# Interface swaps in an antibody Fv against SarZ

The target was the HTH-type transcriptional regulator SarZ from Aerococcaceae: MNKIKEVESLKAYIGLKRTTNRIEADTRKLIAKYKLNMNEFAILEFLLHKGPATMQVLKEGILAANTSITYIVDKLCEKNYIVREFDSKDRRIINVSLTEQGRELISELFPIHAEQLTEAFEHISLEEMGQLRHLLKKINGISSNF

The starting Fv, numbered sequentially along each chain, was: VH: QVQLQESGPGLVKPSETLSLTCTVSGFSVKNESWHWVRQAPGKGLEWLGVILIGGIRYYNTPFTSRLTISVDTSKNQFSLKLSSVTAADTAVYYCARGTMGLPEHWGQGTLVTVSS VL: EIVLTQSPDFQSVTPKEKVTITCRASQSVYSRLHWYQQKPDQSPKLLIKHASTLESGIPSRFSGSGSGTDFTLTINSLEAEDAATYYCQQSKSDSPTFGQGTKLEIK

Co-folded model of the target and the binder:
């Protein structure tokens, strides 16, 4: 049991890593056409879907480890895709939000990214997608609702 | 409703530079991606290039050495320059608004004839 | 370069009939295939994007289908105003390409 589980765990890990690397390679090619890296894209995507956020909320919300959120935000501000604004209720709080140009850019880019994701899973049925999501939640301790 | 208007000389001499301008109304030129497409008389459509949000340009391979697409935000215009033209460059030229790879809303087009 | 081949090149059609135009890609474009209508002396008009999504304001008699390499534009119950040249266009590659066109005329 231990040796079989070990071998299958290594195979599953390699499969997850290869799949993630392939999908991210396609994403990097797409966003590079707009002079964006993965971290910049993650912030724009977050702000599109979640609205304005503090620096701490952004740091926690993006899926990038060991990243200087301040540096990424500075780069996006220089490109005029986001702005920092003091919170209207507490001026010690700084919110980050999309500019008009930033909103137009991510609103164009995200649907293309979503289409690439759909294509990456084209051979997987909706039922299989549900099974996959269930297993991933289980691995991460989310599906411990049994 | 036409929000894009091509303008420029209708006649260009061989070896000279074809220069066209697209005037944009109803949209800020800096907030969209802009295409140029052409159609030789009686022929199909040929994509020339795009300038994306943020200013990055992509040109169709045959045109990379001759084509320049530019944006003038102060006039809300974008432009096409095609150098060293020949009779083969005679076409109706269209500007268009659209996402990368997809010209969605087209101008009326302008005929440019390359002739001595 | 991705080559799009349309069929037929030309078709003379009776009003109210169903018309089918095909587009074959030289390699898979997934669903990144779009259809345009161009009437004489007019600019192209986007009809259908992403294989099957009908653009706003386009009559429901137009529909698109297909994926990968084989795509179809269908006009159910042809109207006289549908006399035009139709083009497919792919957006999978960095340099979009168009089919050679299909001209529809009314008998």
């Amino acid at each position: 049991m231990n040796k079989i589980k070990e071998v299958e765990s290594l195979k599953a890990y390699i499969g997850l890593k290869r799949t993630t690397n392939r999908i991210e390679a396609d994403t990097r090619k797409l966003i590079a056409k707009y002079k964006l890296n993965m971290n910049e894209f993650a912030i724009l995507e977050f702000l599109l879907h979640k609205g304005p956020a503090t620096m701490q909320v952004l740091k926690e919300g993006i899926l990038a480890a060991n990243t200087s959120i301040t540096y990424i935000v500075d780069k996006l501000c220089e490109k005029n895709y986001i702005v920092r604004e003091f919170d209207s209720k507490d001026r010690r709080i700084i919110n980050v939000s999309l500019t008009e140009q930033g909103r137009e850019l991510i609103s164009e880019l995200f649907p293309i990214h979503a289409e690439q994701l759909t294509e990456a899973f084209e051979h997987i049925s909706l039922e299989e997608m549900g099974q996959l999501r269930h297993l991933l939640k289980k691995i991460n301790g989310i599906s411990s609702n049994f | 409703q036409v929000q894009l208007q091509e303008s420029g000389p209708g006649l260009v001499k061989p070896s000279e530079t074809l220069s066209l301008t697209c005037t944009v109304s109803g949209f800020s030129v800096k907030n969209e991606s802009w295409h140029w497409v052409r159609q030789a008389p009686g022929k199909g459509l040929e994509w020339l290039g795009v300038i994306l949000i943020g200013g990055i340009r992509y040109y169709n391979t045959p045109f990379t050495s001759r084509l320049t697409i530019s944006v003038d935000t102060s006039k809300n215009q974008f432009s096409l320059k095609l150098s060293s033209v020949t009779a083969a460059d005679t076409a109706v030229y269209y500007c268009a608004r659209g996402t990368m790879g997809l010209p969605e809303h087209w101008g009326q087009g302008t005929l440019v004839t390359v002739s001595s | 370069e991705i080559v799009l081949t349309q069929s037929p090149d030309f078709q003379s059609v009776t009003p109210k009939e169903k018309v089918t135009i095909t587009c074959r890609a030289s390699q898979s474009v997934y669903s990144r295939l779009h259809w345009y209508q161009q009437k004489p002396d007019q600019s192209p008009k986007l009809l259908i994007k992403h294989a099957s999504t009908l653009e706003s304001g386009i009559p429901s008699r137009f529909s698109g289908s297909g994926s990968g390499t084989d795509f179809t534009l269908t006009i159910n119950s042809l109207e006289a105003e549908d006399a035009a040249t139709y083009y497919c266009q792919q957006s999978k590659s960095d340099s979009p390409t168009f089919g050679q066109g299909t001209k529809l005329e009314i008998k």

All structures and changes in binding were predicted by computer, and none was measured at the bench.

## Heavy I53Q/Y58I

The first step, heavy I53Q/Y58I, loosened the predicted hold on the target. In the parent, the best design so far, heavy I53 lay against target E104 and L105, and heavy Y58 against target K33. The variant could not be placed reliably, so its contacts were unknown, and either swap could have caused the loss.

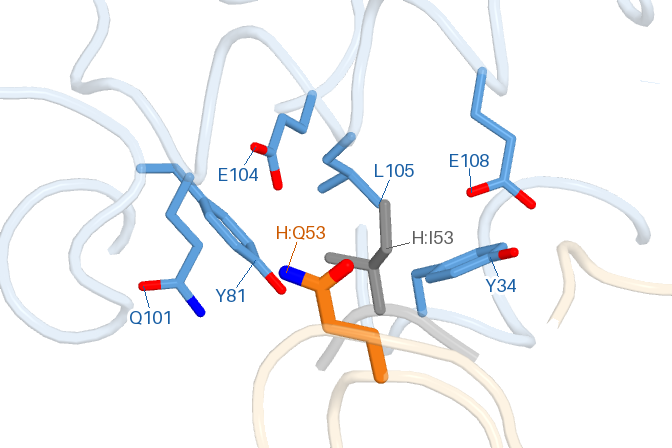
Heavy I53Q is shown with the old side chain in gray, the new one in orange, and target residues including E104 and L105 in blue. Dashes in these pictures mark polar contacts in a single prediction; some don't hold up in repeat predictions, and the text doesn't count them.

## Light Y30L

With light Y30L, predicted binding came out weaker than the parent's. The tyrosine had rested on target E119 and E122, while the leucine's position was uncertain. A purely nonpolar side chain probably suited these glutamates less than a ring bearing a polar group.

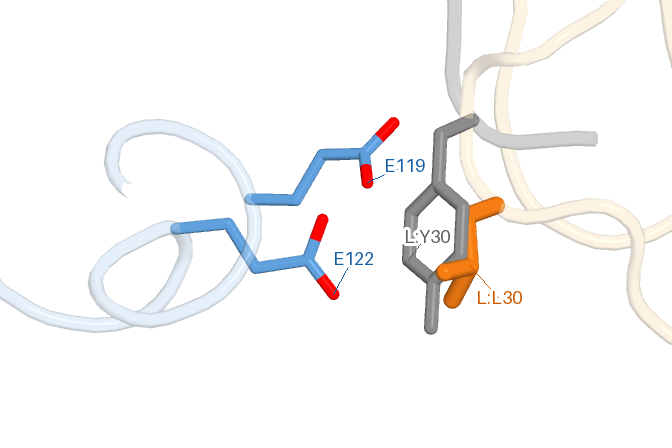
Light Y30L is shown beside target E119 and E122.

## Heavy M100L

According to the prediction, heavy M100L made the binder better at holding the target, and this variant became the parent. Like methionine, leucine packed against target K33 and hydrogen-bonded through its backbone to target E108. The contacts therefore did not explain the gain, although the less flexible leucine may have been easier to hold in place.

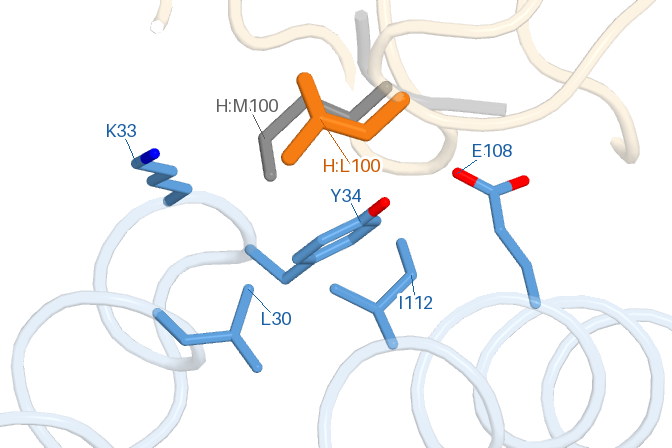
Heavy M100L is shown among target L30, K33, Y34, E108 and I112.

## Light Y30N/R32Y

The binder with light Y30N/R32Y was predicted to underperform the parent by a wide margin. Light Y30 had touched target E119 and E122, and light R32 had formed salt bridges with target E115 and E119. No dependable structure emerged. Removing a positive charge from this acidic patch was a plausible cause, but its effect could not be separated from losing the ring at light position 30.

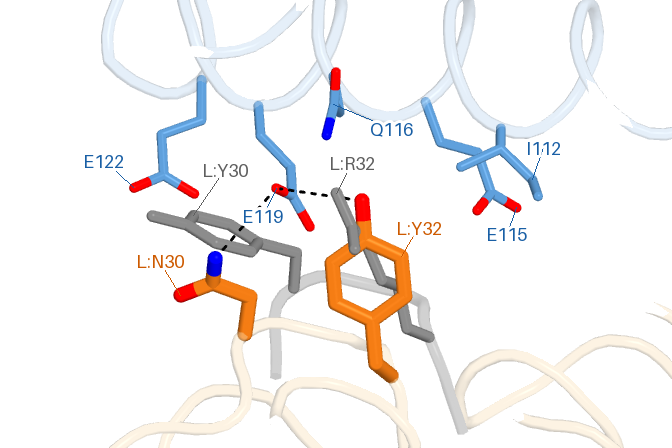
Light Y30N/R32Y is shown near target E115, E119 and E122.

## Heavy K30Q/L100K

The heavy K30Q/L100K variant was expected to bind far worse, and its placement was unresolved. In the parent, the backbone of heavy K30 hydrogen-bonded to target Q101, something glutamine could in principle also do. Heavy L100 had lain against target K33, where another lysine might be repelled, though neither swap was tested alone.

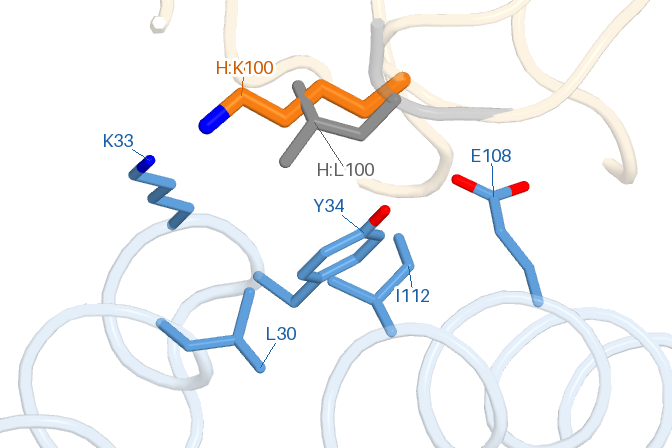
Heavy L100K is overlaid on the parent's pose, near target K33, Y34 and E108.

## Heavy N31R/L100M

For heavy N31R/L100M, the computed outcome was a much looser binder. Heavy N31 had contacted target Q101, and heavy L100 target K33 and E108, but the new contacts could not be established. Restoring methionine undid an earlier gain, and the bulky arginine may have added a cost of its own.

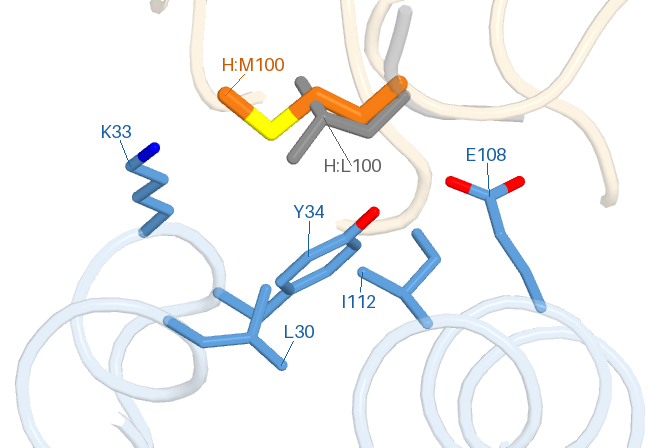
Heavy L100M is shown with target K33, Y34 and E108.

## Heavy S33A

The swap heavy S33A greatly loosened the predicted hold. This CDR-H1 serine had hydrogen-bonded to target E108, and the alanine variant had no clear binding arrangement. Because alanine is simply serine without the hydroxyl, the result suggested that this bond was an important anchor.

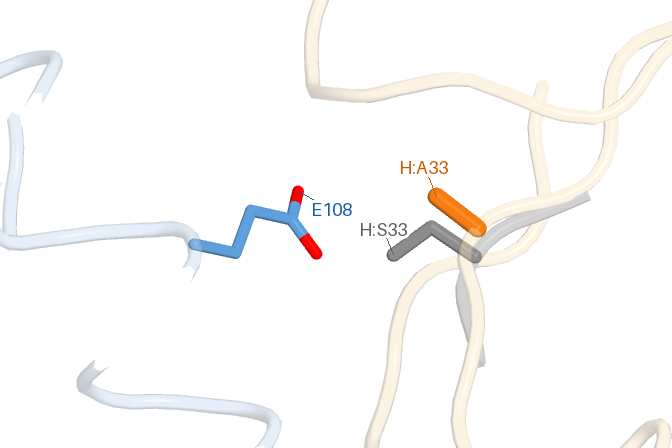
Heavy S33A is shown opposite target E108.

## Heavy T99R

With heavy T99R, modelled binding came out far weaker than the parent's. The CDR-H3 threonine had sat against target E108. Arginine offered a complementary charge, yet gave no trustworthy complex, perhaps because its long side chain fitted poorly where the compact threonine had been.

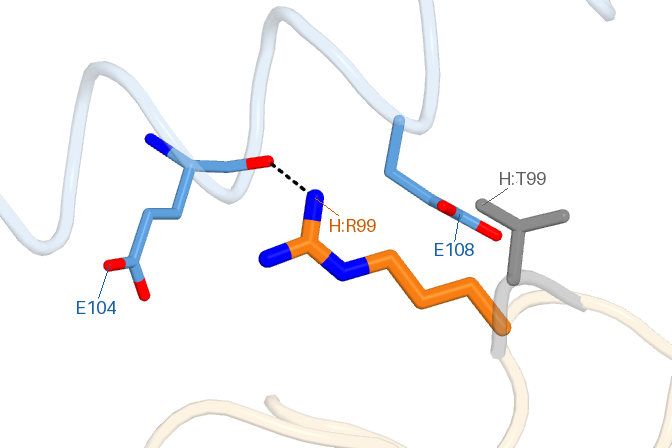
Heavy T99R is shown near target E104 and E108.

## Heavy L52I

According to the prediction, heavy L52I left the binder about as good at holding the target, and the parent was kept. Leucine had touched target K33 and Y34, whereas isoleucine reached only Y34. Elsewhere, heavy Y58 gained a hydrogen bond to the backbone of target K33, while packing was lost between heavy N31 and target Q101 and between light R32 and target E115. These shifts apparently balanced out.

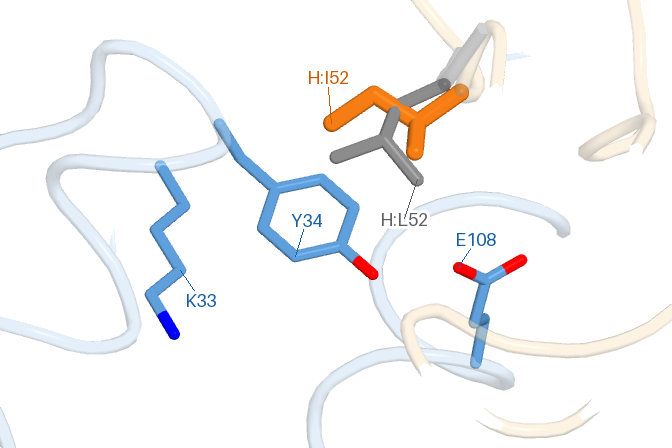
Heavy L52I is shown with target K33, Y34 and E108.

## Heavy I56T

The binder with heavy I56T was predicted to outbind the parent by a wide margin and replaced it. In CDR-H2, isoleucine had leaned on target Y34 and K35. Threonine instead packed against target K33 and hydrogen-bonded to its backbone, while the backbone of heavy G54 gained a hydrogen bond to target K35. A smaller branched side chain with a hydroxyl probably let the loop settle against these polar partners.

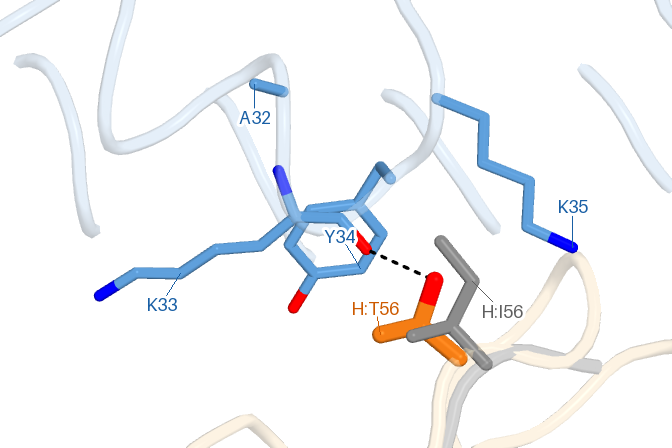
Heavy I56T is shown beside target K33, Y34 and K35.

## Heavy L52F/L100D

The heavy L52F/L100D variant was expected to bind far worse and could not be positioned with confidence. Heavy L52 had rested on target K33 and Y34, while heavy L100 by now only grazed target L30, K33, Y34, E108 and I112. Phenylalanine may have crowded its site, or aspartate may have been ill suited to partly nonpolar surroundings.

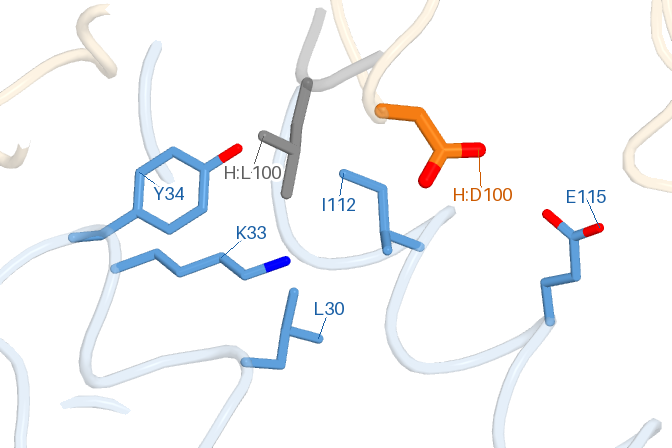
Heavy L100D is shown among target L30, K33, Y34 and I112.

## Heavy T99N

For heavy T99N, the calculation pointed to a much looser binder. Threonine had packed against target E108, and asparagine's contacts remained undetermined. Since both arginine and asparagine fared poorly, this site seemed to depend on threonine's small, branched shape more than on charge or polarity alone.

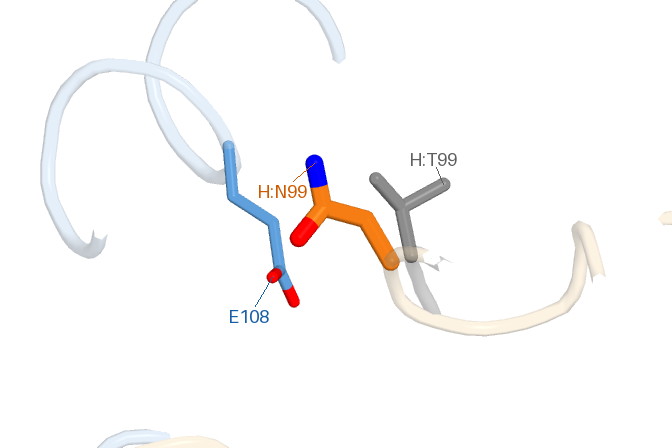
Heavy T99N is overlaid on the parent's pose, next to target E108.

## Heavy Y58L/light Y30H

Together, heavy Y58L/light Y30H tightened the predicted hold, and both swaps were carried forward. Heavy Y58 had touched target K33, whereas leucine made no lasting target contact. Light H30 kept the tyrosine's packing against target E119 and hydrogen-bonded to target E122, on which the tyrosine had only rested. That bond was a plausible source of the gain, but the step isolated neither swap.

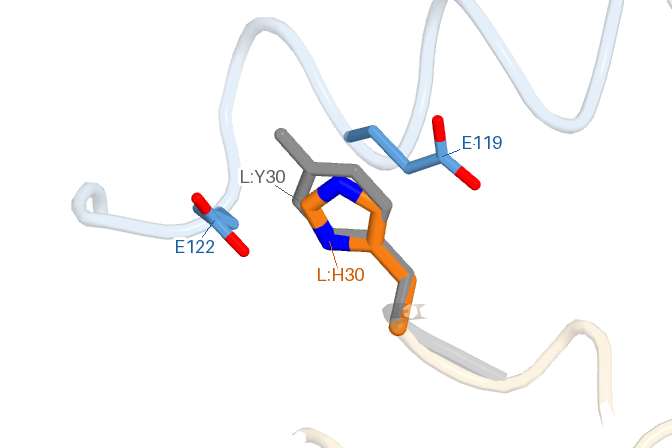
Light Y30H is shown beside target E119 and E122.

## Heavy I53G/light H30Y

With heavy I53G/light H30Y, predicted binding came out far weaker, and the geometry of the complex was uncertain. Glycine removed the side chain that had covered target E104 and L105, and may have made CDR-H2 more flexible. Tyrosine replaced the histidine bonded to target E122, so both swaps could have contributed.

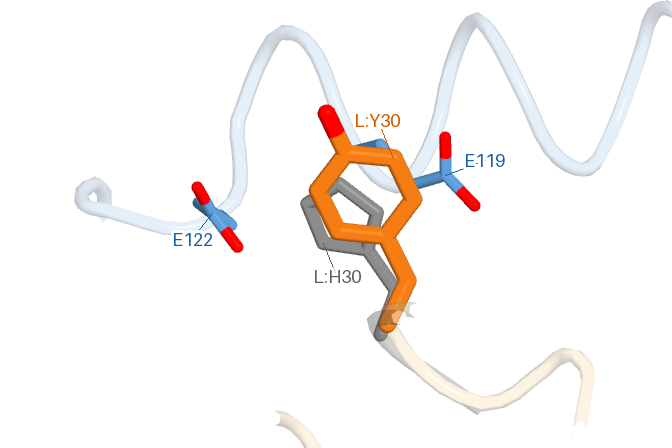
Light H30Y is overlaid on the parent's pose, near target E119 and E122.

## Heavy I53Q/light H30Y

According to the prediction, heavy I53Q/light H30Y made the binder worse at holding the target. Where isoleucine had packed against target E104 and L105, glutamine still touched L105 and hydrogen-bonded to their backbones and to target E108. However, light Y30 traded the hydrogen bond to target E122 for packing, and heavy K30 and N31 lost contact with target Q101. The added hydrogen bonds apparently did not repay these losses.

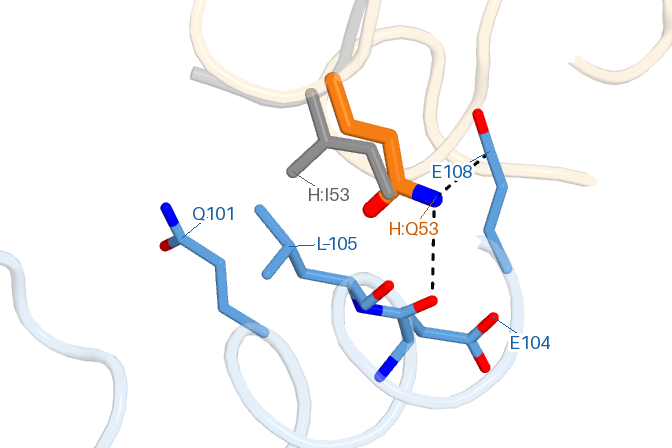
Heavy I53Q is shown with target Q101, E104, L105 and E108.

## Light D94T

The binder with light D94T was predicted to fall far short of the parent. The CDR-L3 aspartate had lain against target K33 and formed a salt bridge with it. The variant gave no reliable structure, but neutral threonine could not preserve that charge pair, which probably explained the loss.

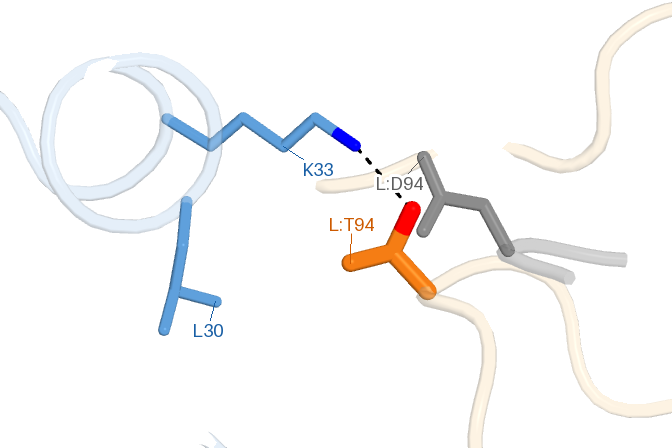
Light D94T is shown near target L30 and K33.

## Heavy I56T/Y58L/M100L and light Y30H

The best design combined heavy I56T/Y58L/M100L with light Y30H. Its interface was modelled with confidence, and it was predicted to bind far better than the starting Fv.

Its sequence was: VH: QVQLQESGPGLVKPSETLSLTCTVSGFSVKNESWHWVRQAPGKGLEWLGVILIGGTRLYNTPFTSRLTISVDTSKNQFSLKLSSVTAADTAVYYCARGTLGLPEHWGQGTLVTVSS VL: EIVLTQSPDFQSVTPKEKVTITCRASQSVHSRLHWYQQKPDQSPKLLIKHASTLESGIPSRFSGSGSGTDFTLTINSLEAEDAATYYCQQSKSDSPTFGQGTKLEIK

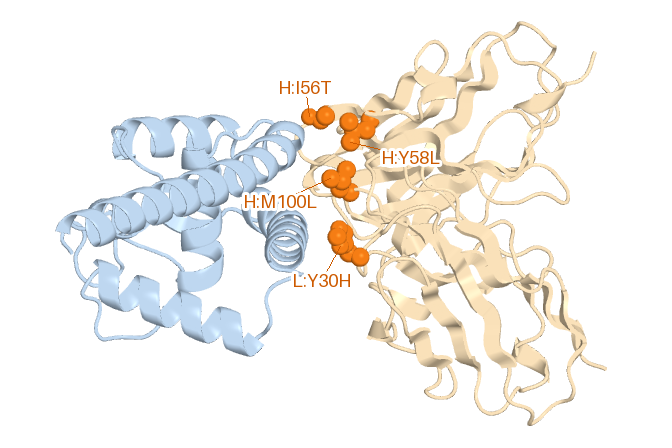
The whole final complex is shown with the target in pale blue, the binder in pale orange, and side chains that differ from the start as orange spheres.

The predictions favored matching the target's charged surface with well-placed polar partners: serine at heavy 33 for target E108, aspartate at light 94 for target K33, and threonine at heavy 56 for the backbone of that lysine. Evidence from paired swaps also supported arginine at light 32 and histidine at light 30, facing target E115, E119 and E122.

For packing, they favored threonine at heavy 99 and medium-sized aliphatic side chains: leucine at heavy 100, leucine or isoleucine at heavy 52 and, less certainly, isoleucine at heavy 53. Heavy 58 needed no steady target contact.

They argued against removing the hydroxyl at heavy 33 or the charge at light 94, enlarging heavy 99, and placing leucine at light 30. Charged residues at heavy 100 and added bulk at heavy 31 or 52 also looked unfavorable, although each was seen only alongside another swap.